# Mutating a nanobody against a viral head-tail joining protein

The starting design is a nanobody that sets its CDR3 loop against a head-tail joining protein from a viral metagenome.

Target: MSEPAVLELELPLERFNMVAAGLQFVIGRPDTEEWLYLLWDKHFDEVLCRCGDMTARVKCVRVFYDDHIKLNKWRIELGKVIATENWGEANPVDIILESTVLG

Starting nanobody: QVKLQESGGGLVQPGESLTLSCAVSVRDLRIYAMGWYRQAPGKQREMVASISPYGSILYLDSVKGRFTVSRDNTKNTVKLQMNSLKPEDTAIYYCNAVHQEGETPTFYWGQGTQVTVSS

In silico complex, binder last:
């Protein structure tokens, strides 16, 4: 039985929280030879995002190159959150509302 | 400063349709996830629909099949087509932009547009 192909990413805390809450839809990576080699001709089923001891496992929708983006032209498109570890439960709406600066 | 301006709200009868529009004052909409939220009196604001920079869409279960979100990255607009409206859809509808890059997510909100569905 084959194991899922997993792309591992380290994220800053606030961006990790967006992923874990299902509010992050794409992660960008730079157009370097290292990322080309890692991503080209590879299949990923999942993205495993990390921040300290916390993890979020997310479906990988696709990995592609976008010429319209100025930086980080490699795009890792995220889907459904499969599981989290060591992450406190948070309502996605509460994350957005708590992050909003009141005028 | 990112500004969002909603339009298209109003008073309609059950079963009718409305199209909400959101004009977004940004240089490049492609780095934002866009969404529509609503808040009825006495209730928490809830996500109605979201659309990623590349067209992946999520809907609140109770609106699936009735509402359609779309975006136009060249005109910097986002639309919410609301069909088969019900009294429970009555709320202030807000456009939202969520910066998808950088370390700190930044959230921007419009002032809202009222949608009222009554018999």

Numbering is sequential along each chain, not by an antibody scheme. All structures and binding effects here, however believable, are computed rather than measured.

CDR3 runs past target Arg15, Met18 and Gln24 to Val26. CDR2 meets target Phe25, Phe64, Asp66 and Arg75, CDR1 touches target His68, and the framework rests on target Ile96 and Leu97. Each mutant is compared with the parent sequence, meaning the best design so far.

## 1. P105A

What happens when alanine replaces Pro105 in CDR3?

Result: A large predicted loss. The proline packs against target Glu14 and Met18, whereas the mutant has no reliable pose. Alanine probably gives up both that packing and the ring's restraint on the loop.

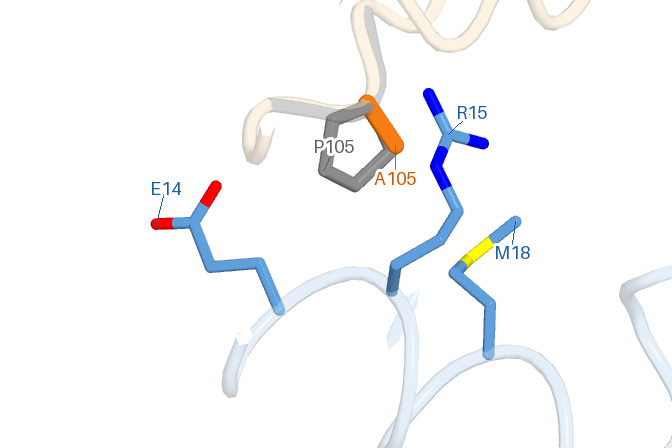
P105A (old side chain gray, new orange) laid onto the parent's pose, with target Glu14, Arg15 and Met18 in blue. Throughout, dashed lines are the polar contacts of just the one model drawn; only those that persist from model to model count as bonds in the text.

## 2. Y54F/F107Y

What if CDR2 loses a hydroxyl and CDR3 gains one?

Result: The predicted loss is large, and the mutant cannot be placed confidently. Phenylalanine cannot make Tyr54's side-chain hydrogen bonds to target Asp66 and Arg75. Tyr107 adds polarity where Phe107 packs on target Met18, Ile96 and Ser99. Either could be responsible.

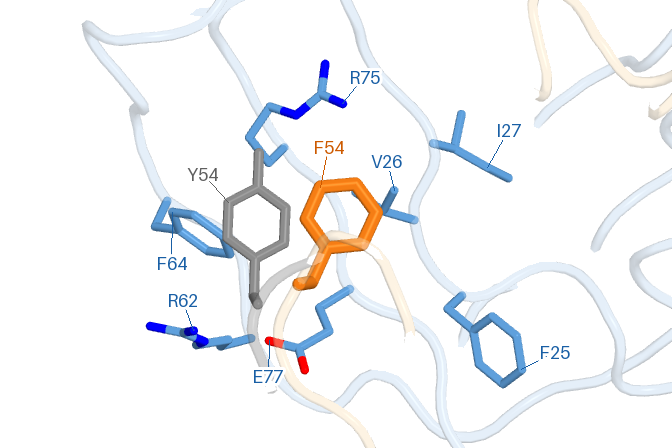
Y54F laid onto the parent's pose, near target Val26, Phe64 and Arg75.

## 3. Q100G/E103I

How do glycine and isoleucine fare at these CDR3 positions?

Result: They bring a predicted loss, with no dependable pose. Gln100 hydrogen-bonds to target Gln24 and Phe25 and packs on Val26, while Glu103 rests on target Pro12. Removing the glutamine side chain plausibly hurts, but the mutations are not separated.

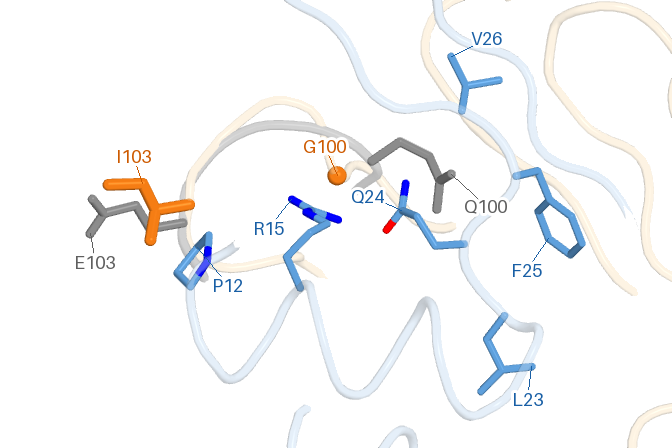
Q100G/E103I with target Pro12, Gln24, Phe25 and Val26.

## 4. E101Y

Can an aromatic ring stand in for CDR3's Glu101?

Result: The swap is a predicted loss. The backbone hydrogen bond to target Arg15 survives, but the salt bridge to target Arg75 becomes mere packing. New contacts elsewhere do not compensate, suggesting that the negative charge matters.

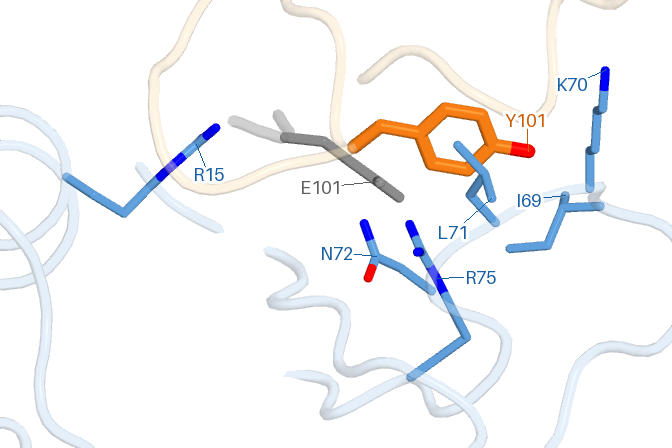
E101Y with target Arg15, Asn72 and Arg75.

## 5. P53M/L58T

What follows from putting methionine and threonine into CDR2?

Result: A large predicted loss follows, leaving the pose uncertain. Pro53 only grazes target Val26, and Leu58 target Phe25, so lost contacts explain little. These residues may instead support CDR2's shape.

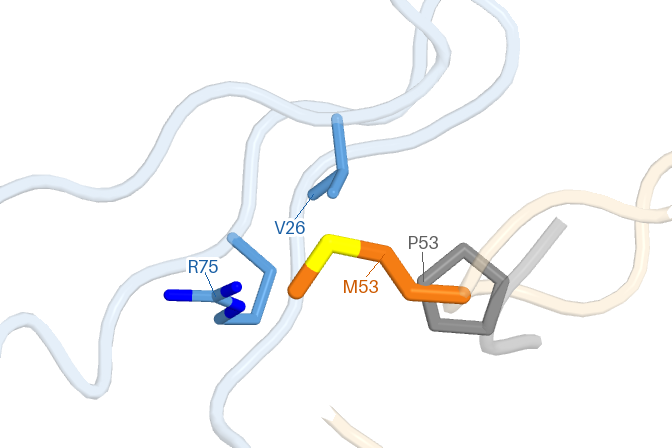
P53M laid onto the parent's pose, beside target Val26 and Arg75.

## 6. L58T/P105R

How does Thr58 do when paired with arginine in CDR3?

Result: This mutant suffers a large predicted loss and finds no convincing pose. Leu58 scarcely reaches target Phe25, but Pro105 sits against target Glu14 and Met18. Losing proline could suffice, as with alanine, though Thr58 may contribute.

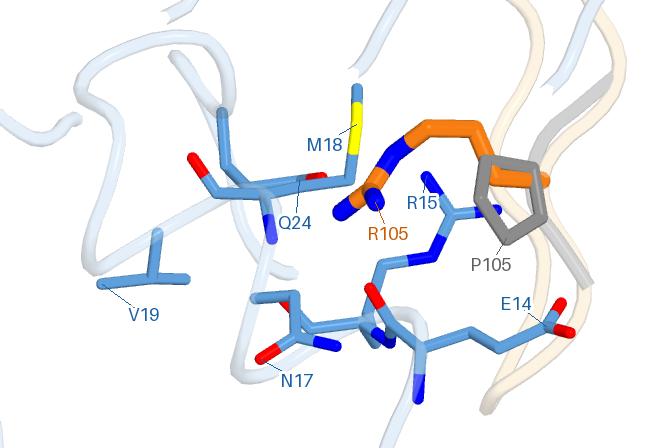
P105R laid onto the parent's pose, near target Glu14, Arg15 and Met18.

## 7. V98I/F107W

What do two larger hydrophobic side chains do in CDR3?

Result: They give a predicted gain, and both enter the parent sequence. Val98 only brushes target Met18, whereas Ile98 packs on target Ile96. Trp107 lies on target Ile95 and Ile96, in place of phenylalanine's Met18, Ile96 and Ser99. Together they probably cover this hydrophobic patch better.

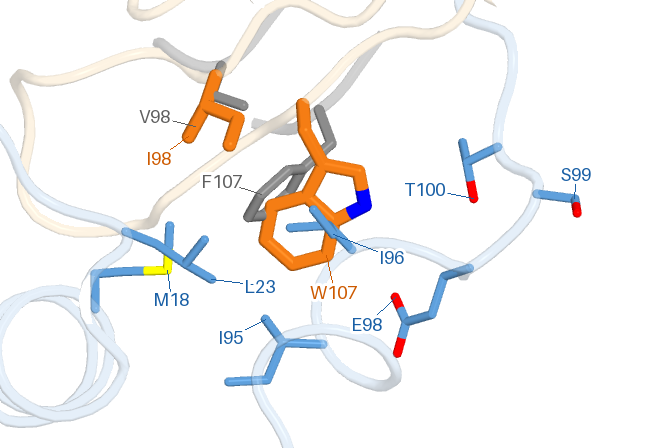
V98I/F107W with target Met18, Ile95 and Ile96.

## 8. I98N/T104I

What if CDR3's position 98 turns polar and 104 hydrophobic?

Result: The prediction is a loss. Ile104 picks up target Glu14, but Asn98 gives up target Ile96, and binder Arg45 and Trp109 release target Leu97. An amide in a greasy patch is a likely, though unisolated, cause.

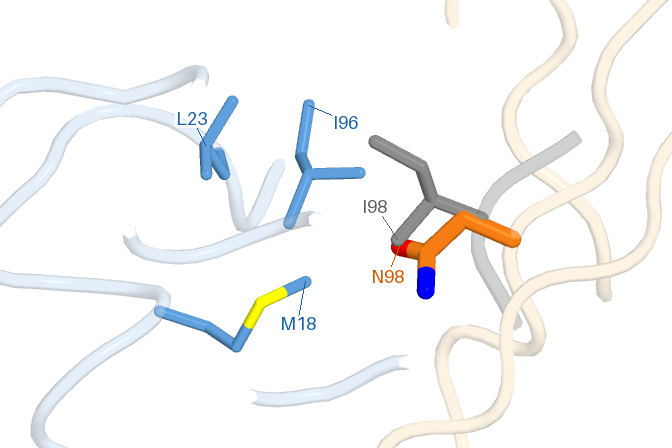
I98N with target Met18, Leu23 and Ile96.

## 9. L58F

How does phenylalanine serve in place of CDR2's Leu58?

Result: It causes a large predicted loss, and no trustworthy pose emerges. Leu58 has no persistent target contact in the parent, so contacts do not explain this. The ring may crowd its surroundings.

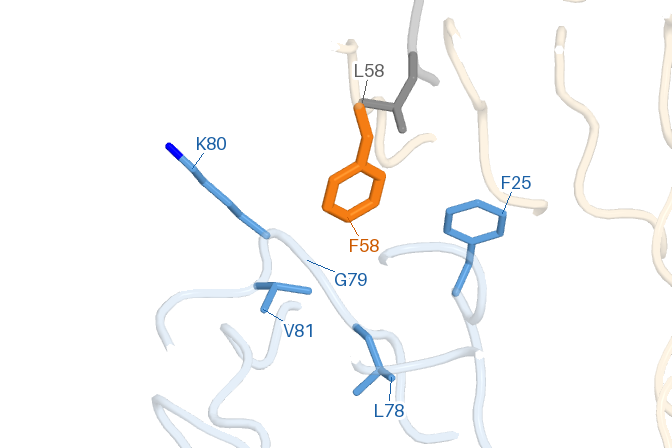
L58F near target Phe25, Leu78 and Lys80.

## 10. Y54Q

Can glutamine do the work of CDR2's Tyr54?

Result: The mutant shows a large predicted loss and no settled pose. Tyr54 packs on target Val26, Phe64, Asp66 and Arg75, hydrogen-bonding to the last two. Glutamine can form hydrogen bonds but presumably lacks the necessary reach and flat surface.

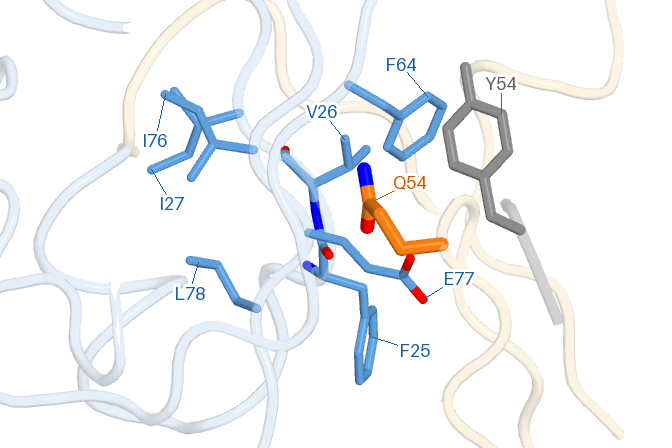
Y54Q laid onto the parent's pose, near target Val26, Phe64 and Glu77.

## 11. G102N/T104L

What comes of enlarging these two CDR3 residues?

Result: A large loss is predicted. Asn102 keeps glycine's backbone hydrogen bond to target Arg15, and Leu104 gains packing on target Glu14. However, binder Glu101 loses its hydrogen bonds to target Arg15 and Asn72. Either mutation might distort the turn.

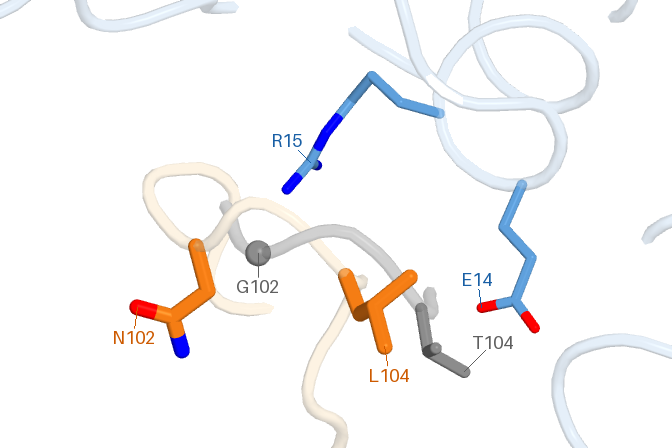
G102N/T104L with target Glu14 and Arg15.

## 12. S56A/E101D

What about trimming one side chain in CDR2 and one in CDR3?

Result: The pair yields a predicted gain and is carried forward. Ala56 forfeits serine's hydrogen bond to target Glu77. Asp101 drops the bond to target Asn72 but keeps its backbone bond to Arg15 and salt bridge to Arg75. Binder Ile98 gains target Leu23, while Trp107 leaves target Ile95. The shorter acid may hold its charge more steadily, but neither mutation can be credited alone.

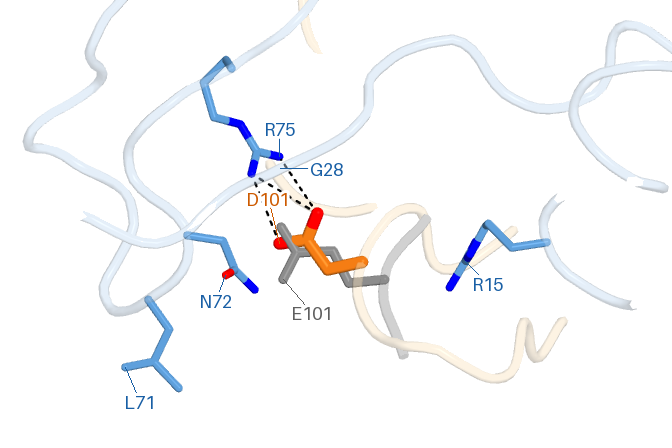
E101D with target Arg15, Asn72 and Arg75.

## 13. I31V/T104V

How does valine fare in both CDR1 and CDR3?

Result: The prediction is essentially unchanged, so the parent sequence stays. Val31 packs on target Ile69 as isoleucine does, and Val104, like threonine, hardly touches target Glu14 and Arg15. Similar shapes seem to do similar work.

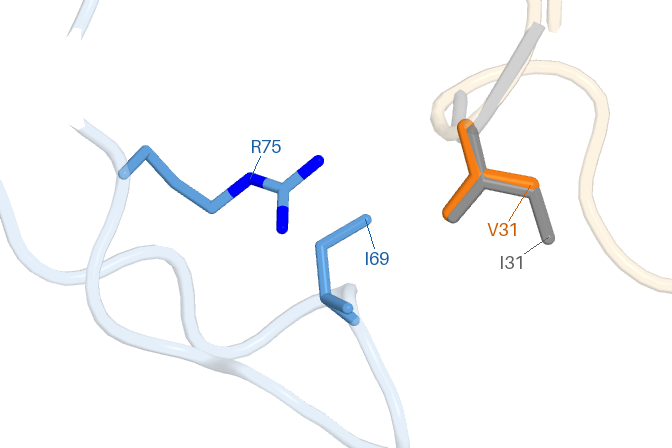
I31V with target Ile69 and Arg75.

## 14. W107F

What happens if position 107 returns to phenylalanine?

Result: Reverting brings a predicted loss. Both rings pack on target Met18 and Ile96, but only Trp107 hydrogen-bonds to the backbone of target Ile96 and Glu98. Binder Ile98 also loses target Leu23, and Trp109 its bond to target Ile96. This isolates a benefit of tryptophan, probably from its size and indole NH.

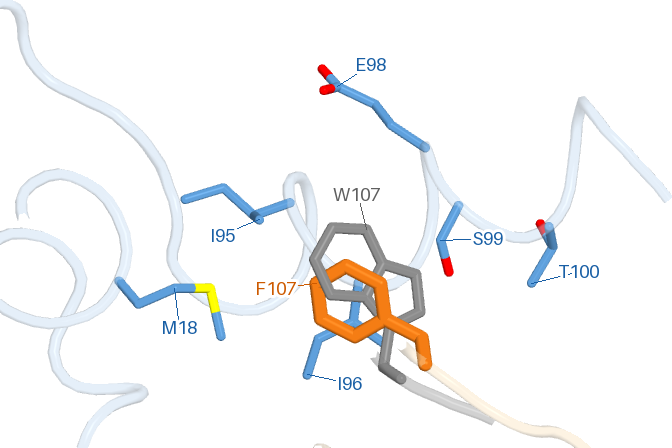
W107F with target Met18, Ile96, Glu98 and Ser99.

## 15. T104P

What does proline do at position 104 of CDR3?

Result: It produces a predicted gain and joins the parent sequence. Like threonine, it only skims target Glu14 and Arg15. Its neighbor Glu103, however, leaves target Pro12 for a salt bridge with Arg15, and binder Gln100 adds packing on target Phe25. Proline probably acts by shaping the loop.

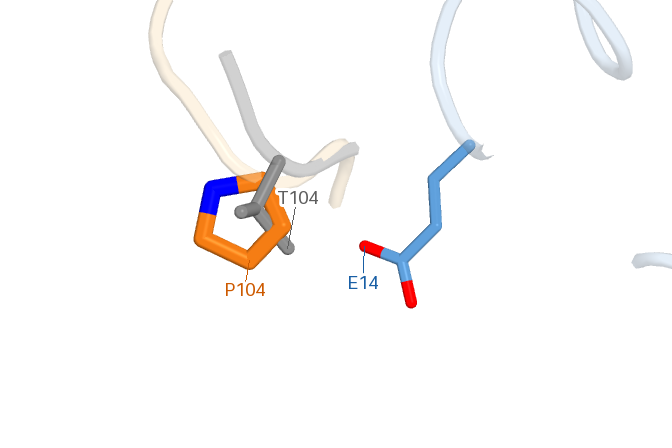
T104P beside target Glu14.

## 16. Q100S/W107H

Can serine and histidine replace these larger CDR3 residues?

Result: Together they incur a large predicted loss. Ser100 lacks glutamine's hydrogen bonds to the backbone of target Leu23, Phe25 and Val26. His107 still packs on target Met18 and Ile96, but trades bonds to target Glu98 and Thr100 for one to Leu23. Both sites are remodelled, so blame cannot be divided.

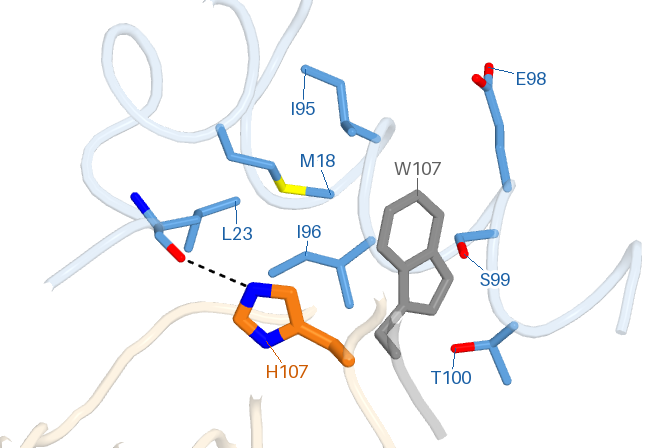
W107H with target Met18, Leu23, Ile96 and Thr100.

## 17. P104I

How does isoleucine compare with Pro104?

Result: It registers a large predicted loss. Neither residue does more than graze the target, yet binder Glu103 loses its salt bridge to target Arg15, and Gln100 its packing on target Phe25. These are contacts that arrive with proline, supporting a role in loop geometry.

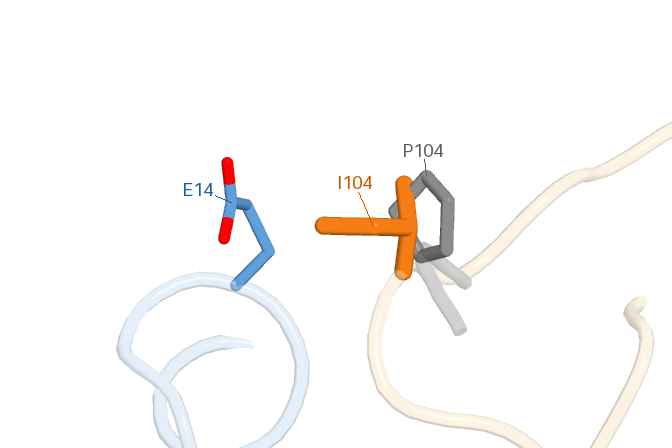
P104I beside target Glu14.

## 18. R30T/P104I

What if Ile104 comes with threonine in CDR1?

Result: Here too the predicted loss is large. Thr30 gives up arginine's packing on target His68, and binder Glu103 again parts from target Arg15. Since P104I alone is so costly, Arg30's importance remains unclear.

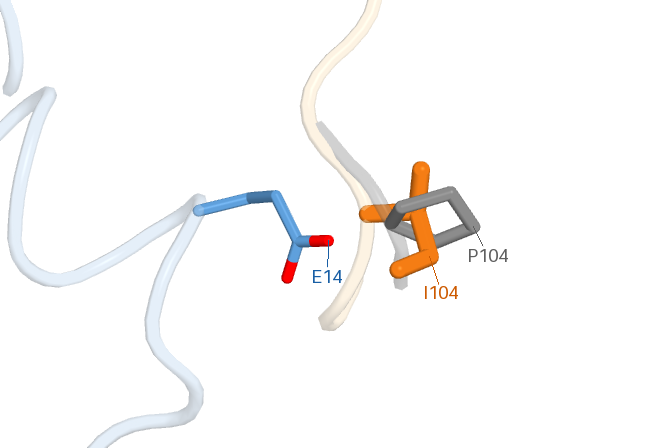
P104I, from the double mutant, beside target Glu14.

## 19. P104G/P105S

What happens when glycine and serine replace CDR3's adjacent prolines?

Result: The outcome is a large predicted loss, and the pose moves. Gly104 has no lasting contact, and Ser105 only brushes target Met18 and Gln24 where proline packs on Glu14, Arg15 and Met18. Even binder Tyr54 loses its bonds to target Asp66 and Arg75, suggesting that a looser CDR3 unsettles the wider interface.

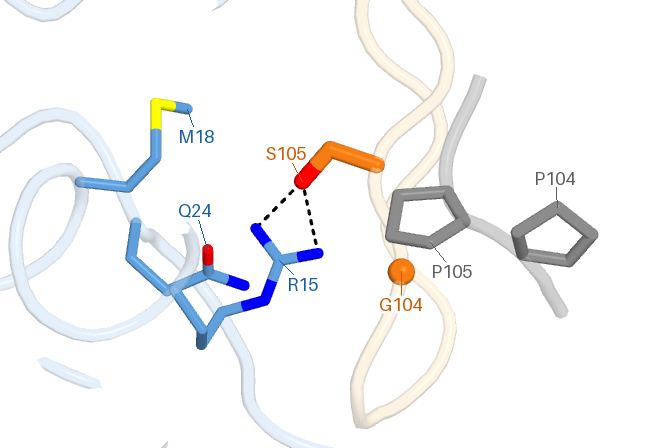
P104G/P105S with the parent laid onto the new pose, near target Arg15, Met18 and Gln24.

## What the predictions favor

The best design is mutant 15, carrying S56A/V98I/E101D/T104P/F107W. It shows a large predicted gain over the start, with a confidently modelled interface.

Final nanobody: QVKLQESGGGLVQPGESLTLSCAVSVRDLRIYAMGWYRQAPGKQREMVASISPYGAILYLDSVKGRFTVSRDNTKNTVKLQMNSLKPEDTAIYYCNAIHQDGEPPTWYWGQGTQVTVSS

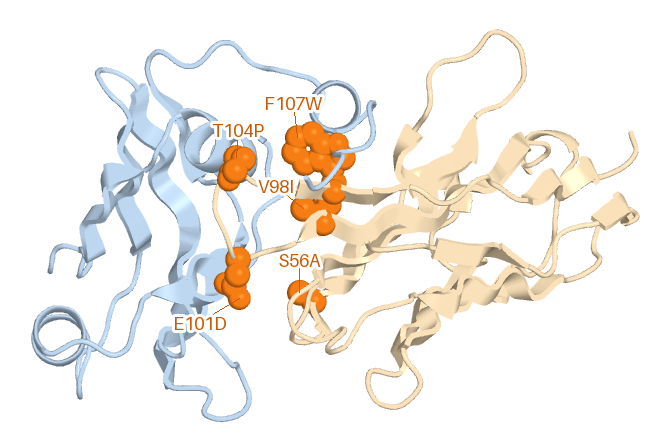
The final complex, with the target pale blue, the binder pale orange and the changed side chains as orange spheres.

At the target's hydrophobic patch of Met18, Leu23 and Ile96, the predictions favor tryptophan at binder position 107, accompanied by isoleucine at 98 and framework packing from Tyr37, Arg45 and Trp109. Binder Tyr54 supplies a ring for target Val26 and Phe64 and a hydroxyl for Asp66 and Arg75. Binder Gln100 offers an amide long enough to reach the target backbone from Leu23 to Val26.

The target's arginines appear to want acids: binder Asp101 for Arg75 and Glu103 for Arg15. Prolines at binder positions 104 and 105 seem to hold the loop in place, with Gly102 bonding to target Arg15 through its backbone.

The predictions argue against replacing either proline, removing the charge at 101, shrinking the ring at 107 or swapping Tyr54 for glutamine. They also disfavor phenylalanine at 58, even though the leucine there makes almost no contact with the target.